The target is the bacterial transcriptional regulator MraZ: MFRGTFKHTIDGKGRLSIPSKYRELLETRYELPLYVTLQEDHLIVFPADEWRVFEAKFNEVSVFDNKLRMLQRHFYSMAHDVTVDKAGRILLPQTLREQSGLDKNVLICGMVNTFEIWDPERYEKSYDSFVKNSGESFAAAREYGI

The starting antibody Fv, with heavy (HC) and light (LC) chains each numbered sequentially: VH: QVQLQESGPGLVKPSETLSLTCTVSGGSVDEEFDQLGWIRQPPGKGLEWIGSIYNGETTNYNPSLKSRVTISVDTSKNQFSLKMNSMTAADTAVYYCARSPDATSILELLALFGSFDYWGQGTLVTVSS VL: QSALTQPPSVSGAPGQRVAISCTGSSANIGASKNVHWYQQLPRTAPKLLIYGNNNRPSGVPDRFSGSQSGTSASLVITGLQPEDEADYFCQSRDSSLIALVFGTGTKVTVL

Predicted starting complex, target first:
Amino acid sequence: MFRGTFKHTIDGKGRLSIPSKYRELLETRYELPLYVTLQEDHLIVFPADEWRVFEAKFNEVSVFDNKLRMLQRHFYSMAHDVTVDKAGRILLPQTLREQSGLDKNVLICGMVNTFEIWDPERYEKSYDSFVKNSGESFAAAREYGI
Amino acid sequence: QVQLQESGPGLVKPSETLSLTCTVSGGSVDEEFDQLGWIRQPPGKGLEWIGSIYNGETTNYNPSLKSRVTISVDTSKNQFSLKMNSMTAADTAVYYCARSPDATSILELLALFGSFDYWGQGTLVTVSS
Amino acid sequence: QSALTQPPSVSGAPGQRVAISCTGSSANIGASKNVHWYQQLPRTAPKLLIYGNNNRPSGVPDRFSGSQSGTSASLVITGLQPEDEADYFCQSRDSSLIALVFGTGTKVTVL
Repeated sequence: MFRGTFKHTIDGKGRLSIPSKYRELLETRYELPLYVTLQEDHLIVFPADEWRVFEAKFNEVSVFDNKLRMLQRHFYSMAHDVTVDKAGRILLPQTLREQSGLDKNVLICGMVNTFEIWDPERYEKSYDSFVKNSGESFAAAREYGI
Repeated sequence: QVQLQESGPGLVKPSETLSLTCTVSGGSVDEEFDQLGWIRQPPGKGLEWIGSIYNGETTNYNPSLKSRVTISVDTSKNQFSLKMNSMTAADTAVYYCARSPDATSILELLALFGSFDYWGQGTLVTVSS
Repeated sequence: QSALTQPPSVSGAPGQRVAISCTGSSANIGASKNVHWYQQLPRTAPKLLIYGNNNRPSGVPDRFSGSQSGTSASLVITGLQPEDEADYFCQSRDSSLIALVFGTGTKVTVL
């Protein structure tokens, strides 16, 4: 299970180190390759097995809604499979970095079966907006790294 | 705050048509990615899904009820309705209208899909001569 | 017959752990369909308790947790409280019926 929040950096070639605890999980509990896609203002990273579950669910739901099917096409057009190299890094495509607003400094956030990659300022803005609108339950969850 | 309220007759004669309306306040009946549903519960028994309408357009009905059920939306009154033909004593139940939760992301939407977070108070419909 | 079967009742003392099973099939839970859980207090509408197998809506205490494995799902209540005495229903989608299906329901009694 991917948990916690980690401060990492993207190097000049667009490579990002995966937290060592996450690499251990990927080796023992999840399937590779990883799939990376854009959710509005951050990246979401799926192990291959979790990506297949997500695809199956999305396909089923989109039968009921043509607008959701159009969103599905966009979401898949932004999806990239990436491999974890021997140094434990992934190469983030430049288009994904640009569209998600990622620069050198990033936050990697565990989301149980996936993890997210955020620009720190966008993360803080999203968090502040959520706290104002949704109450304290999300603030508590963030504090516990979930 | 989204609120749902059922209205309609509490008593229906056998073989007649039940017509129930759910009035939505604090939200719209035709919002994107929305499921509006009807669920019933016979006294002292479990819940039975009757049917849903998705995005105000696409309907899906319980196969055991499909031949006699129609769900529709009236956007001008911000309501959605249930019609059920050929009522029998076995159809005596509390009828609930319900609505899917709001979602803030596609992942959340997929995890919530098929669930109901907003419920009316329920209305008892008795089928009796 | 319901496509999702639950025990009719479970009981526990305050502070104990209780588990509620929801047994489905390869057409629903076994096909990775979402499992949702509802709490229904007497004479009230159901309340969404767990969605998408293991997620808690805002306001649901963390002593409630859900899980799914194979063709079955489970709701666990730890630290059982008197206010947890209610009926609990699982719900999923069934691909053979092309329908939403509710479980048979479980009454939780706090001793």

All structures and binding effects here are computed estimates, plausible perhaps, but never measured.

## Step 1: HC Ile106 and Leu107

HC Ile106 to Asn and HC Leu107 to Pro alter CDR-H3. The isoleucine rests against the target's Gln39, Phe58, Leu71 and Phe75, the leucine against its Ile44, Phe46 and Phe54.

With these replacements, the binder ends up with far worse predicted binding, and no reliable pose emerges. Asparagine is polar for such oily surroundings and proline constrains the backbone, so either could be responsible.

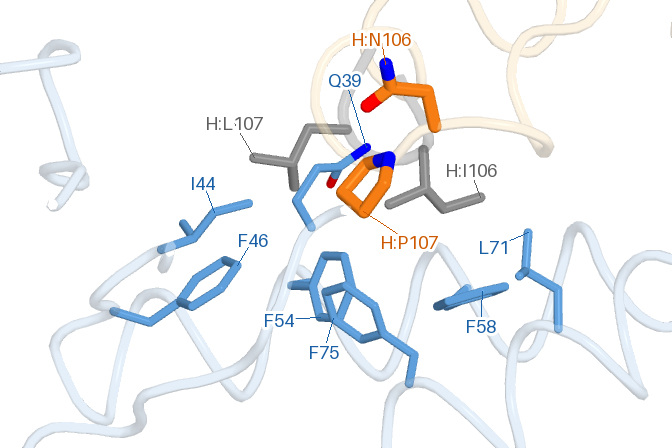
HC Ile106 to Asn and Leu107 to Pro, overlaid on the earlier pose, with old side chains gray, new ones orange, and target residues including Phe46, Phe54 and Phe58 blue. Dashes in these pictures mark polar contacts in a single prediction; the text counts only contacts that most of the models share.

## Step 2: HC Ile106 and LC Asn34

HC Ile106 to Val shortens that same isoleucine, while LC Asn34 to Trp removes a CDR-L1 hydrogen bond to the target's Lys57.

The computed call: about the same, so neither is kept. In a shifted pose, valine retains the isoleucine's partners and adds the target's Phe54, while tryptophan leans on Lys57. A smaller hydrophobic residue seems tolerable at HC 106.

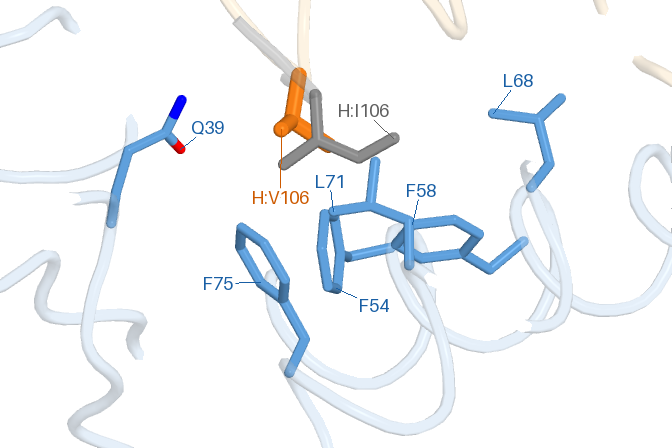
HC Ile106 to Val among the target's Gln39, Phe54, Phe58, Leu71 and Phe75.

## Step 3: LC Arg93

LC Arg93 to Leu, in CDR-L3, gives up a salt bridge to the target's Glu60.

Predicted binding improves, and this becomes the working design. Leucine lies against the target's Glu60 and Phe64. As the pose moves, LC Ser32 hydrogen-bonds to Glu60, while HC Tyr54 and Asn60 lose their packing on Phe64. Exposed salt bridges often contribute little, so covering an aromatic ring may be worth more.

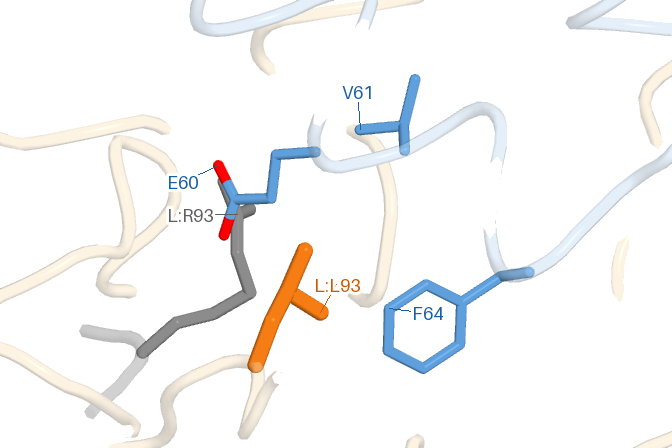
LC Arg93 to Leu beside the target's Glu60, Val61 and Phe64.

## Step 4: HC Leu112

HC Leu112 to Met changes a CDR-H3 residue with no consistent target contact.

The variant likely ranks alongside the working design in predicted binding and is set aside. Methionine finds no lasting partner either, which probably explains the indifference.

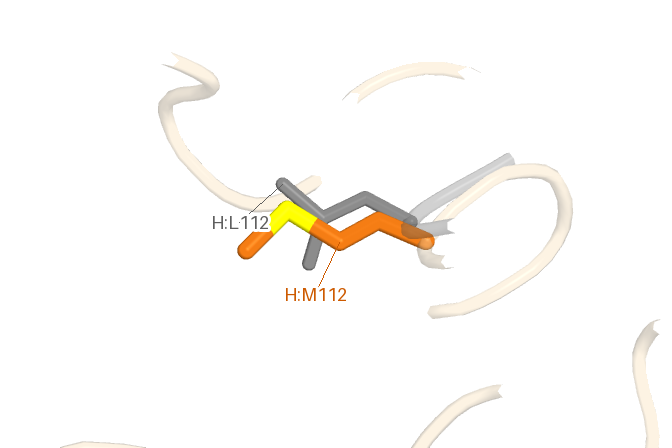
HC Leu112 to Met, with no target residue near enough to draw.

## Step 5: HC Phe113

HC Phe113 to Ile removes a CDR-H3 ring that sits against the target's Val61, Phe64 and Leu68.

Swap this in and the modelled binder is far weaker, so phenylalanine stays. Isoleucine keeps Val61 and Leu68 but misses Phe64. The pose shifts, separating HC Ile106 from the target's Phe58 and HC Leu107 from its Phe46. New CDR-H2 hydrogen bonds to the target's Asn66 apparently cannot make up for the lost packing.

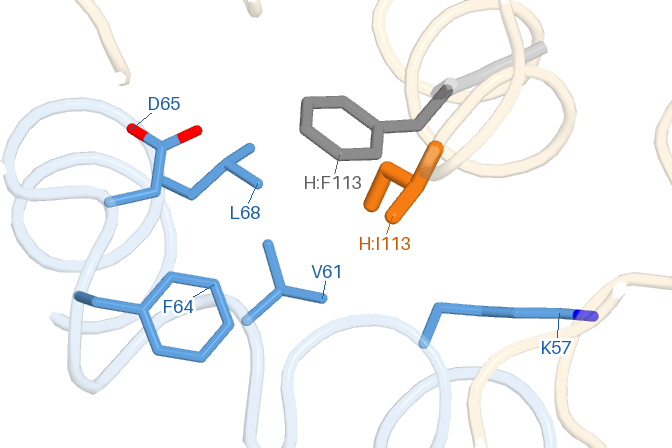
HC Phe113 to Ile near the target's Val61, Phe64 and Leu68.

## Step 6: HC Phe33

HC Phe33 to Ile removes a ring in CDR-H1, here touching the target's Lys67, Leu68, Leu71 and Ile146.

This time the binder ends up with about the same predicted binding, and the working design stands. Isoleucine retains only Leu68, and HC Glu32 loses its salt bridge to Lys67. The contacts do not explain why these losses cost so little.

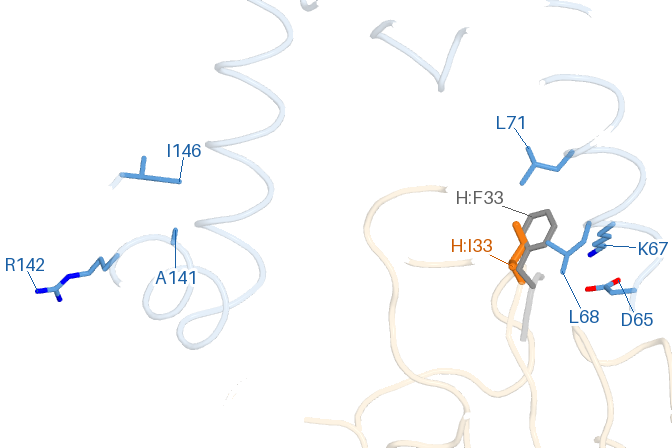
HC Phe33 to Ile near the target's Lys67, Leu68, Leu71 and Ile146.

## Step 7: HC Tyr54 and Leu107

HC Tyr54 to Asp changes a CDR-H2 residue grazing the target's Phe64 and Asp65. It comes with HC Leu107 to Met, where leucine meets the target's Phe46 and Phe54.

The predicted call: worse, and both are dropped. Methionine keeps the leucine's partners, but aspartate brings negative charge close to Asp65. In the altered pose, HC Asn55 loses its hydrogen bond to Asp65 and HC Glu32 its salt bridge to the target's Lys67. Repulsion is a plausible cause, though methionine may contribute.

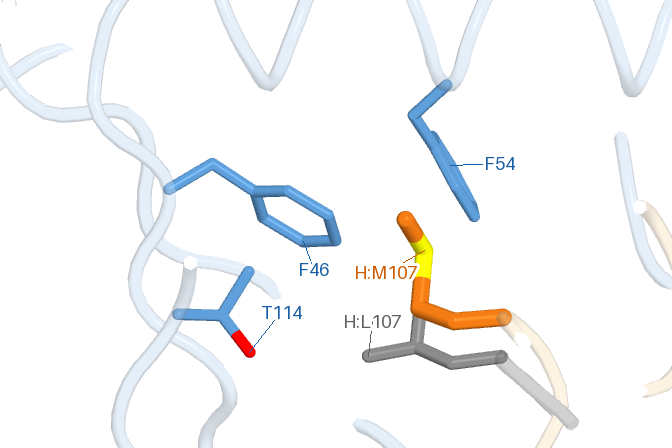
HC Leu107 to Met beside the target's Phe46, Phe54 and Thr114.

## Step 8: HC Phe113

HC Phe113 to Asn puts a small amide in place of the ring touching the target's Val61, Phe64 and Leu68.

Computed binding deteriorates sharply, with no dependable pose, and the replacement is discarded. Asparagine presumably covers this nonpolar patch poorly, and burying an amide without hydrogen-bond partners is costly.

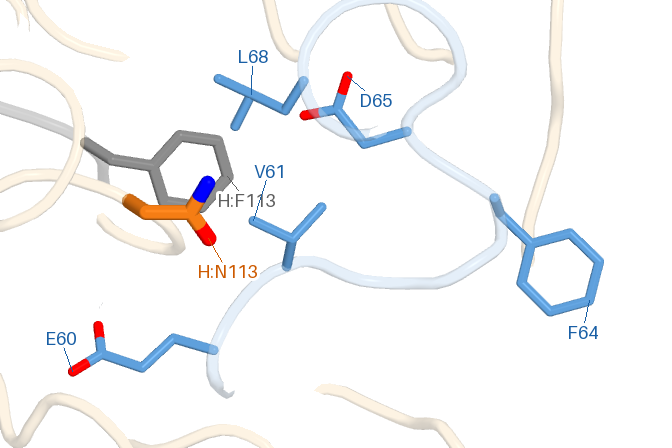
HC Phe113 to Asn with the target's Val61, Phe64 and Leu68.

## Step 9: HC Leu110

HC Leu110 to Tyr enlarges a CDR-H3 side chain nestled against the target's Phe54, Lys57 and Phe58.

The variant likely ranks far below the working design in predicted binding, so leucine remains. Tyrosine keeps both phenylalanines, leaves Lys57, reaches the target's Val61 and Leu68, and hydrogen-bonds to the Leu68 backbone. The pose shifts, suggesting that the ring is too bulky for the original fit. New contacts need not mean a better interface.

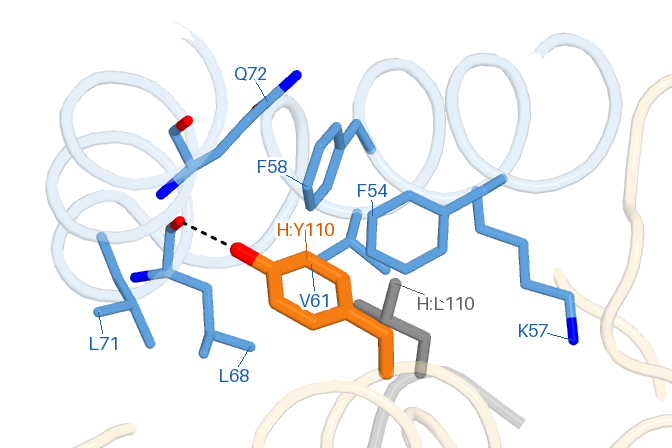
HC Leu110 to Tyr among the target's Phe54, Phe58, Val61 and Leu68.

## Step 10: HC Phe113 and LC Ser32

HC Phe113 to Leu again replaces the ring on the target's Val61, Phe64 and Leu68. LC Ser32 to Thr alters a CDR-L1 residue hydrogen-bonded to the target's Glu60.

Swap these in and the binder is predicted to be far weaker, so neither survives. The pose moves, leucine misses Phe64, and threonine only brushes the target, without the hydrogen bond. Both may matter, although the loss of Phe64 echoes step 5.

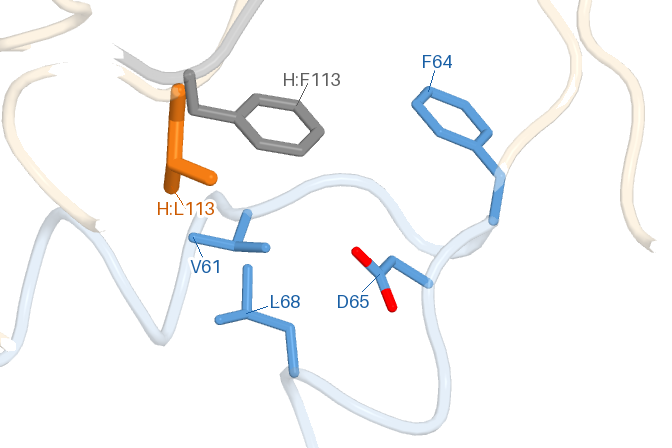
HC Phe113 to Leu near the target's Val61, Phe64 and Leu68.

## Step 11: HC Glu57 and LC Leu100

HC Glu57 to Phe, in CDR-H2, accompanies LC Leu100 to Lys, in CDR-L3. The glutamate skims the target's Lys67 and the leucine its Phe64.

With this pair, the binder ends up worse in predicted binding, and the working design is unchanged. Neither newcomer holds a contact, and HC Glu32 stops packing against Lys67. Removing negative charge near a lysine, or adding charge near a phenylalanine, could each hurt.

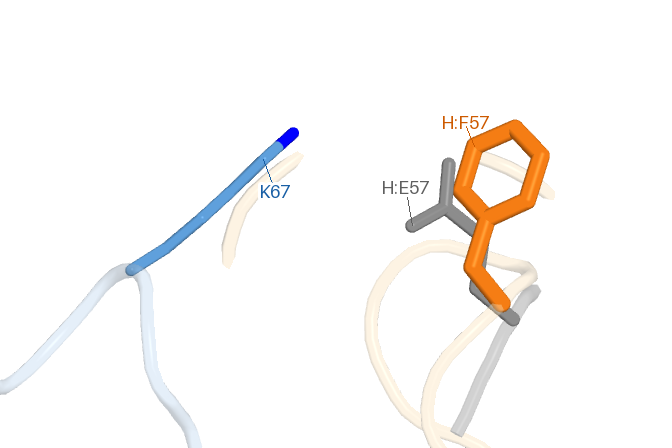
HC Glu57 to Phe beside the target's Lys67.

## Step 12: HC Tyr54 and Phe113

HC Tyr54 to Arg, at the fringe of the target's Phe64 and Asp65, is paired with HC Phe113 to Ile, on its Val61, Phe64 and Leu68.

The modelled call: far worse, and both are rejected. The pose changes, arginine barely reaches Asp65, and isoleucine again misses Phe64. Isoleucine alone produced a large drop in step 5, so this says little about arginine beyond its failure to compensate.

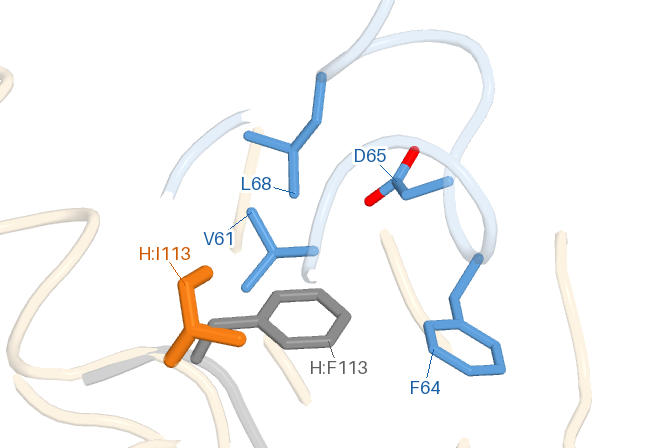
HC Phe113 to Ile with the target's Val61, Phe64, Asp65 and Leu68.

## Step 13: LC Ala31 and Ala99

LC Ala31 to Val, in CDR-L1, comes with LC Ala99 to Ser, in CDR-L3. The alanines lightly touch the target's Glu60 and Phe64, respectively.

Predicted binding improves, and both join the working design. Valine just reaches the target's Val53, and serine still only grazes Phe64. Elsewhere, HC Tyr54 settles against Phe64, HC Asn60 hydrogen-bonds to its backbone, and LC Ser95 meets Glu60. The benefit may be indirect and cannot be assigned to either replacement.

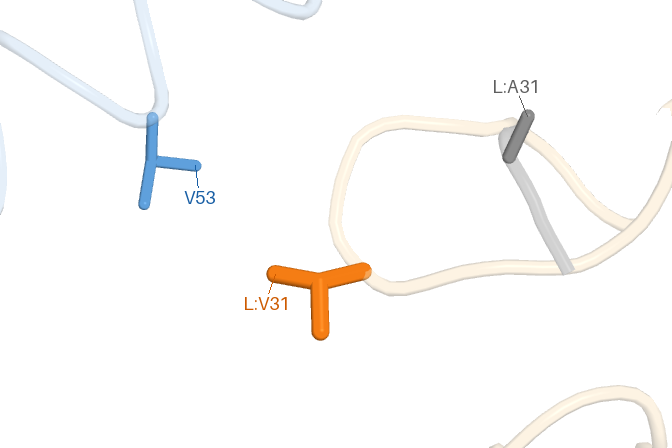
LC Ala31 to Val near the target's Val53, with the old binder overlaid on the new pose.

## Step 14: HC Asn55 and Thr104

HC Asn55 to Ser changes a CDR-H2 residue that hydrogen-bonds to the target's Asp65 and touches its Lys67. HC Thr104 to Val changes a CDR-H3 residue skimming the target's Ile146.

The variant likely ranks level with the working design in predicted binding and is not adopted. Serine preserves both interactions, while valine has no stable contact. Either small polar side chain seems able to serve Asp65.

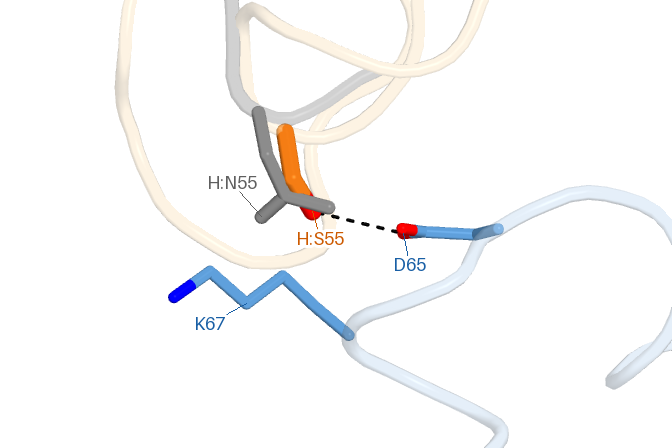
HC Asn55 to Ser beside the target's Asp65 and Lys67.

## Step 15: HC Thr104 and LC Gly30

HC Thr104 to Ser revisits the residue brushing the target's Ile146, while LC Gly30 to Ser changes a CDR-L1 position with no regular contact.

Swap these in and computed binding is much like that of the working design, which stays. Neither serine engages the target steadily, so both positions appear peripheral.

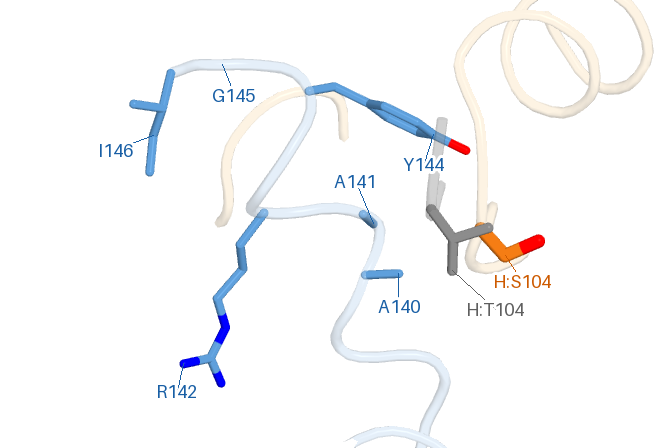
HC Thr104 to Ser near target residues including Tyr144, Gly145 and Ile146.

## Step 16: HC Tyr54 and LC Asn34

HC Tyr54 to Ile replaces a ring now resting on the target's Phe64 and Asp65. LC Asn34 to Asp adds charge to a residue hydrogen-bonded to the target's Lys57.

With these replacements, the binder ends up better in predicted binding, and both enter the working design. Isoleucine keeps the tyrosine's partners, and aspartate forms a salt bridge with Lys57. HC Leu110 also reaches the target's Val61, and HC Thr58 its Asp65. The charge pairing is an appealing explanation, but neither replacement is tested alone.

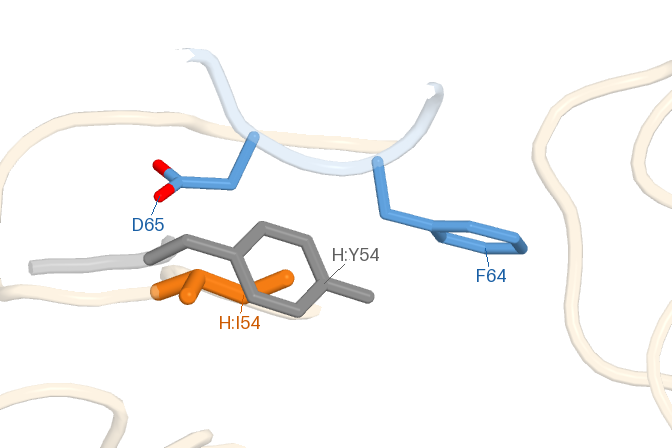
HC Tyr54 to Ile against the target's Phe64 and Asp65.

## Step 17: HC Asp34

HC Asp34 to Leu changes a CDR-H1 residue with no persistent target contact.

The predicted call: essentially no difference, so aspartate stays. Leucine also remains out of contact, presumably leaving the interface undisturbed.

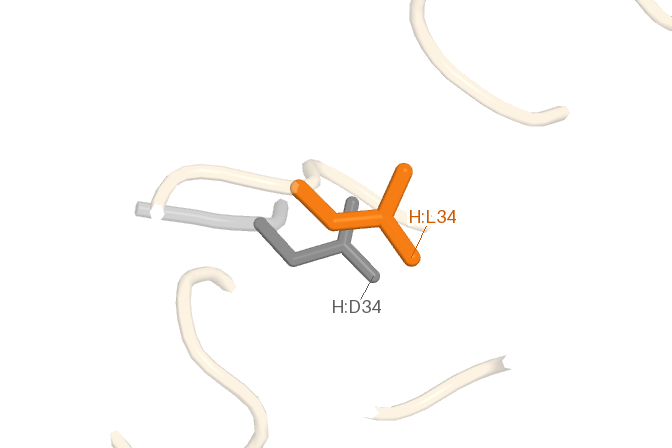
HC Asp34 to Leu, with no target residue close enough to show.

## What MraZ wants from a binder

The best design comes from step 16 and carries HC Tyr54 to Ile, plus LC Ala31 to Val, Asn34 to Asp, Arg93 to Leu and Ala99 to Ser. Its interface is modelled with confidence, and its predicted binding is far better than at the start.

Its sequence: VH: QVQLQESGPGLVKPSETLSLTCTVSGGSVDEEFDQLGWIRQPPGKGLEWIGSIINGETTNYNPSLKSRVTISVDTSKNQFSLKMNSMTAADTAVYYCARSPDATSILELLALFGSFDYWGQGTLVTVSS VL: QSALTQPPSVSGAPGQRVAISCTGSSANIGVSKDVHWYQQLPRTAPKLLIYGNNNRPSGVPDRFSGSQSGTSASLVITGLQPEDEADYFCQSLDSSLISLVFGTGTKVTVL

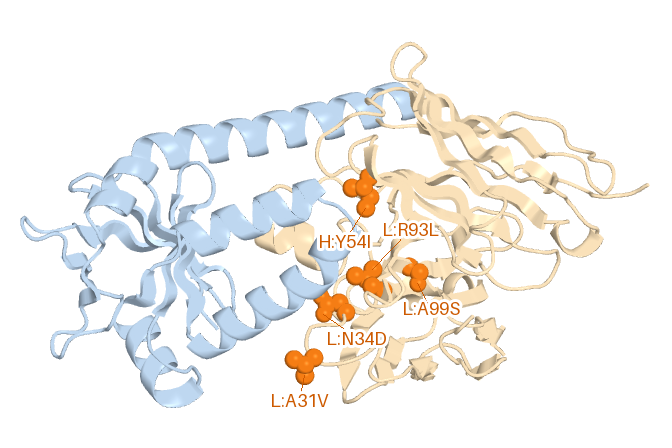
The whole final complex, target pale blue and binder pale orange, with side chains that differ from the start as orange spheres.

The predictions favor a hydrophobic CDR-H3 lying along the target's largely helical patch of Phe54, Phe58, Val61, Phe64, Leu68 and Leu71. They prefer phenylalanine at HC 113, where every alternative tried accompanies a large loss, and leucine over tyrosine at HC 110. HC 106 and 107 appear to need nonpolar side chains. The target's Phe64 suits further hydrophobic cover, notably leucine at LC 93, with HC Ile54 and LC Ile98 and Leu100 alongside.

Around this core, the favored design matches polar partners: LC Asp34 with the target's Lys57, LC Lys33 with its Glu60, HC Glu57 with its Lys67, and a small hydrogen-bond donor at HC 55 with its Asp65. The predictions argue against losing the ring at HC 113 or crowding HC 110. Less certainly, since these changes come in pairs, they discourage a polar residue at HC 106, proline at HC 107 and negative charge beside the target's Asp65.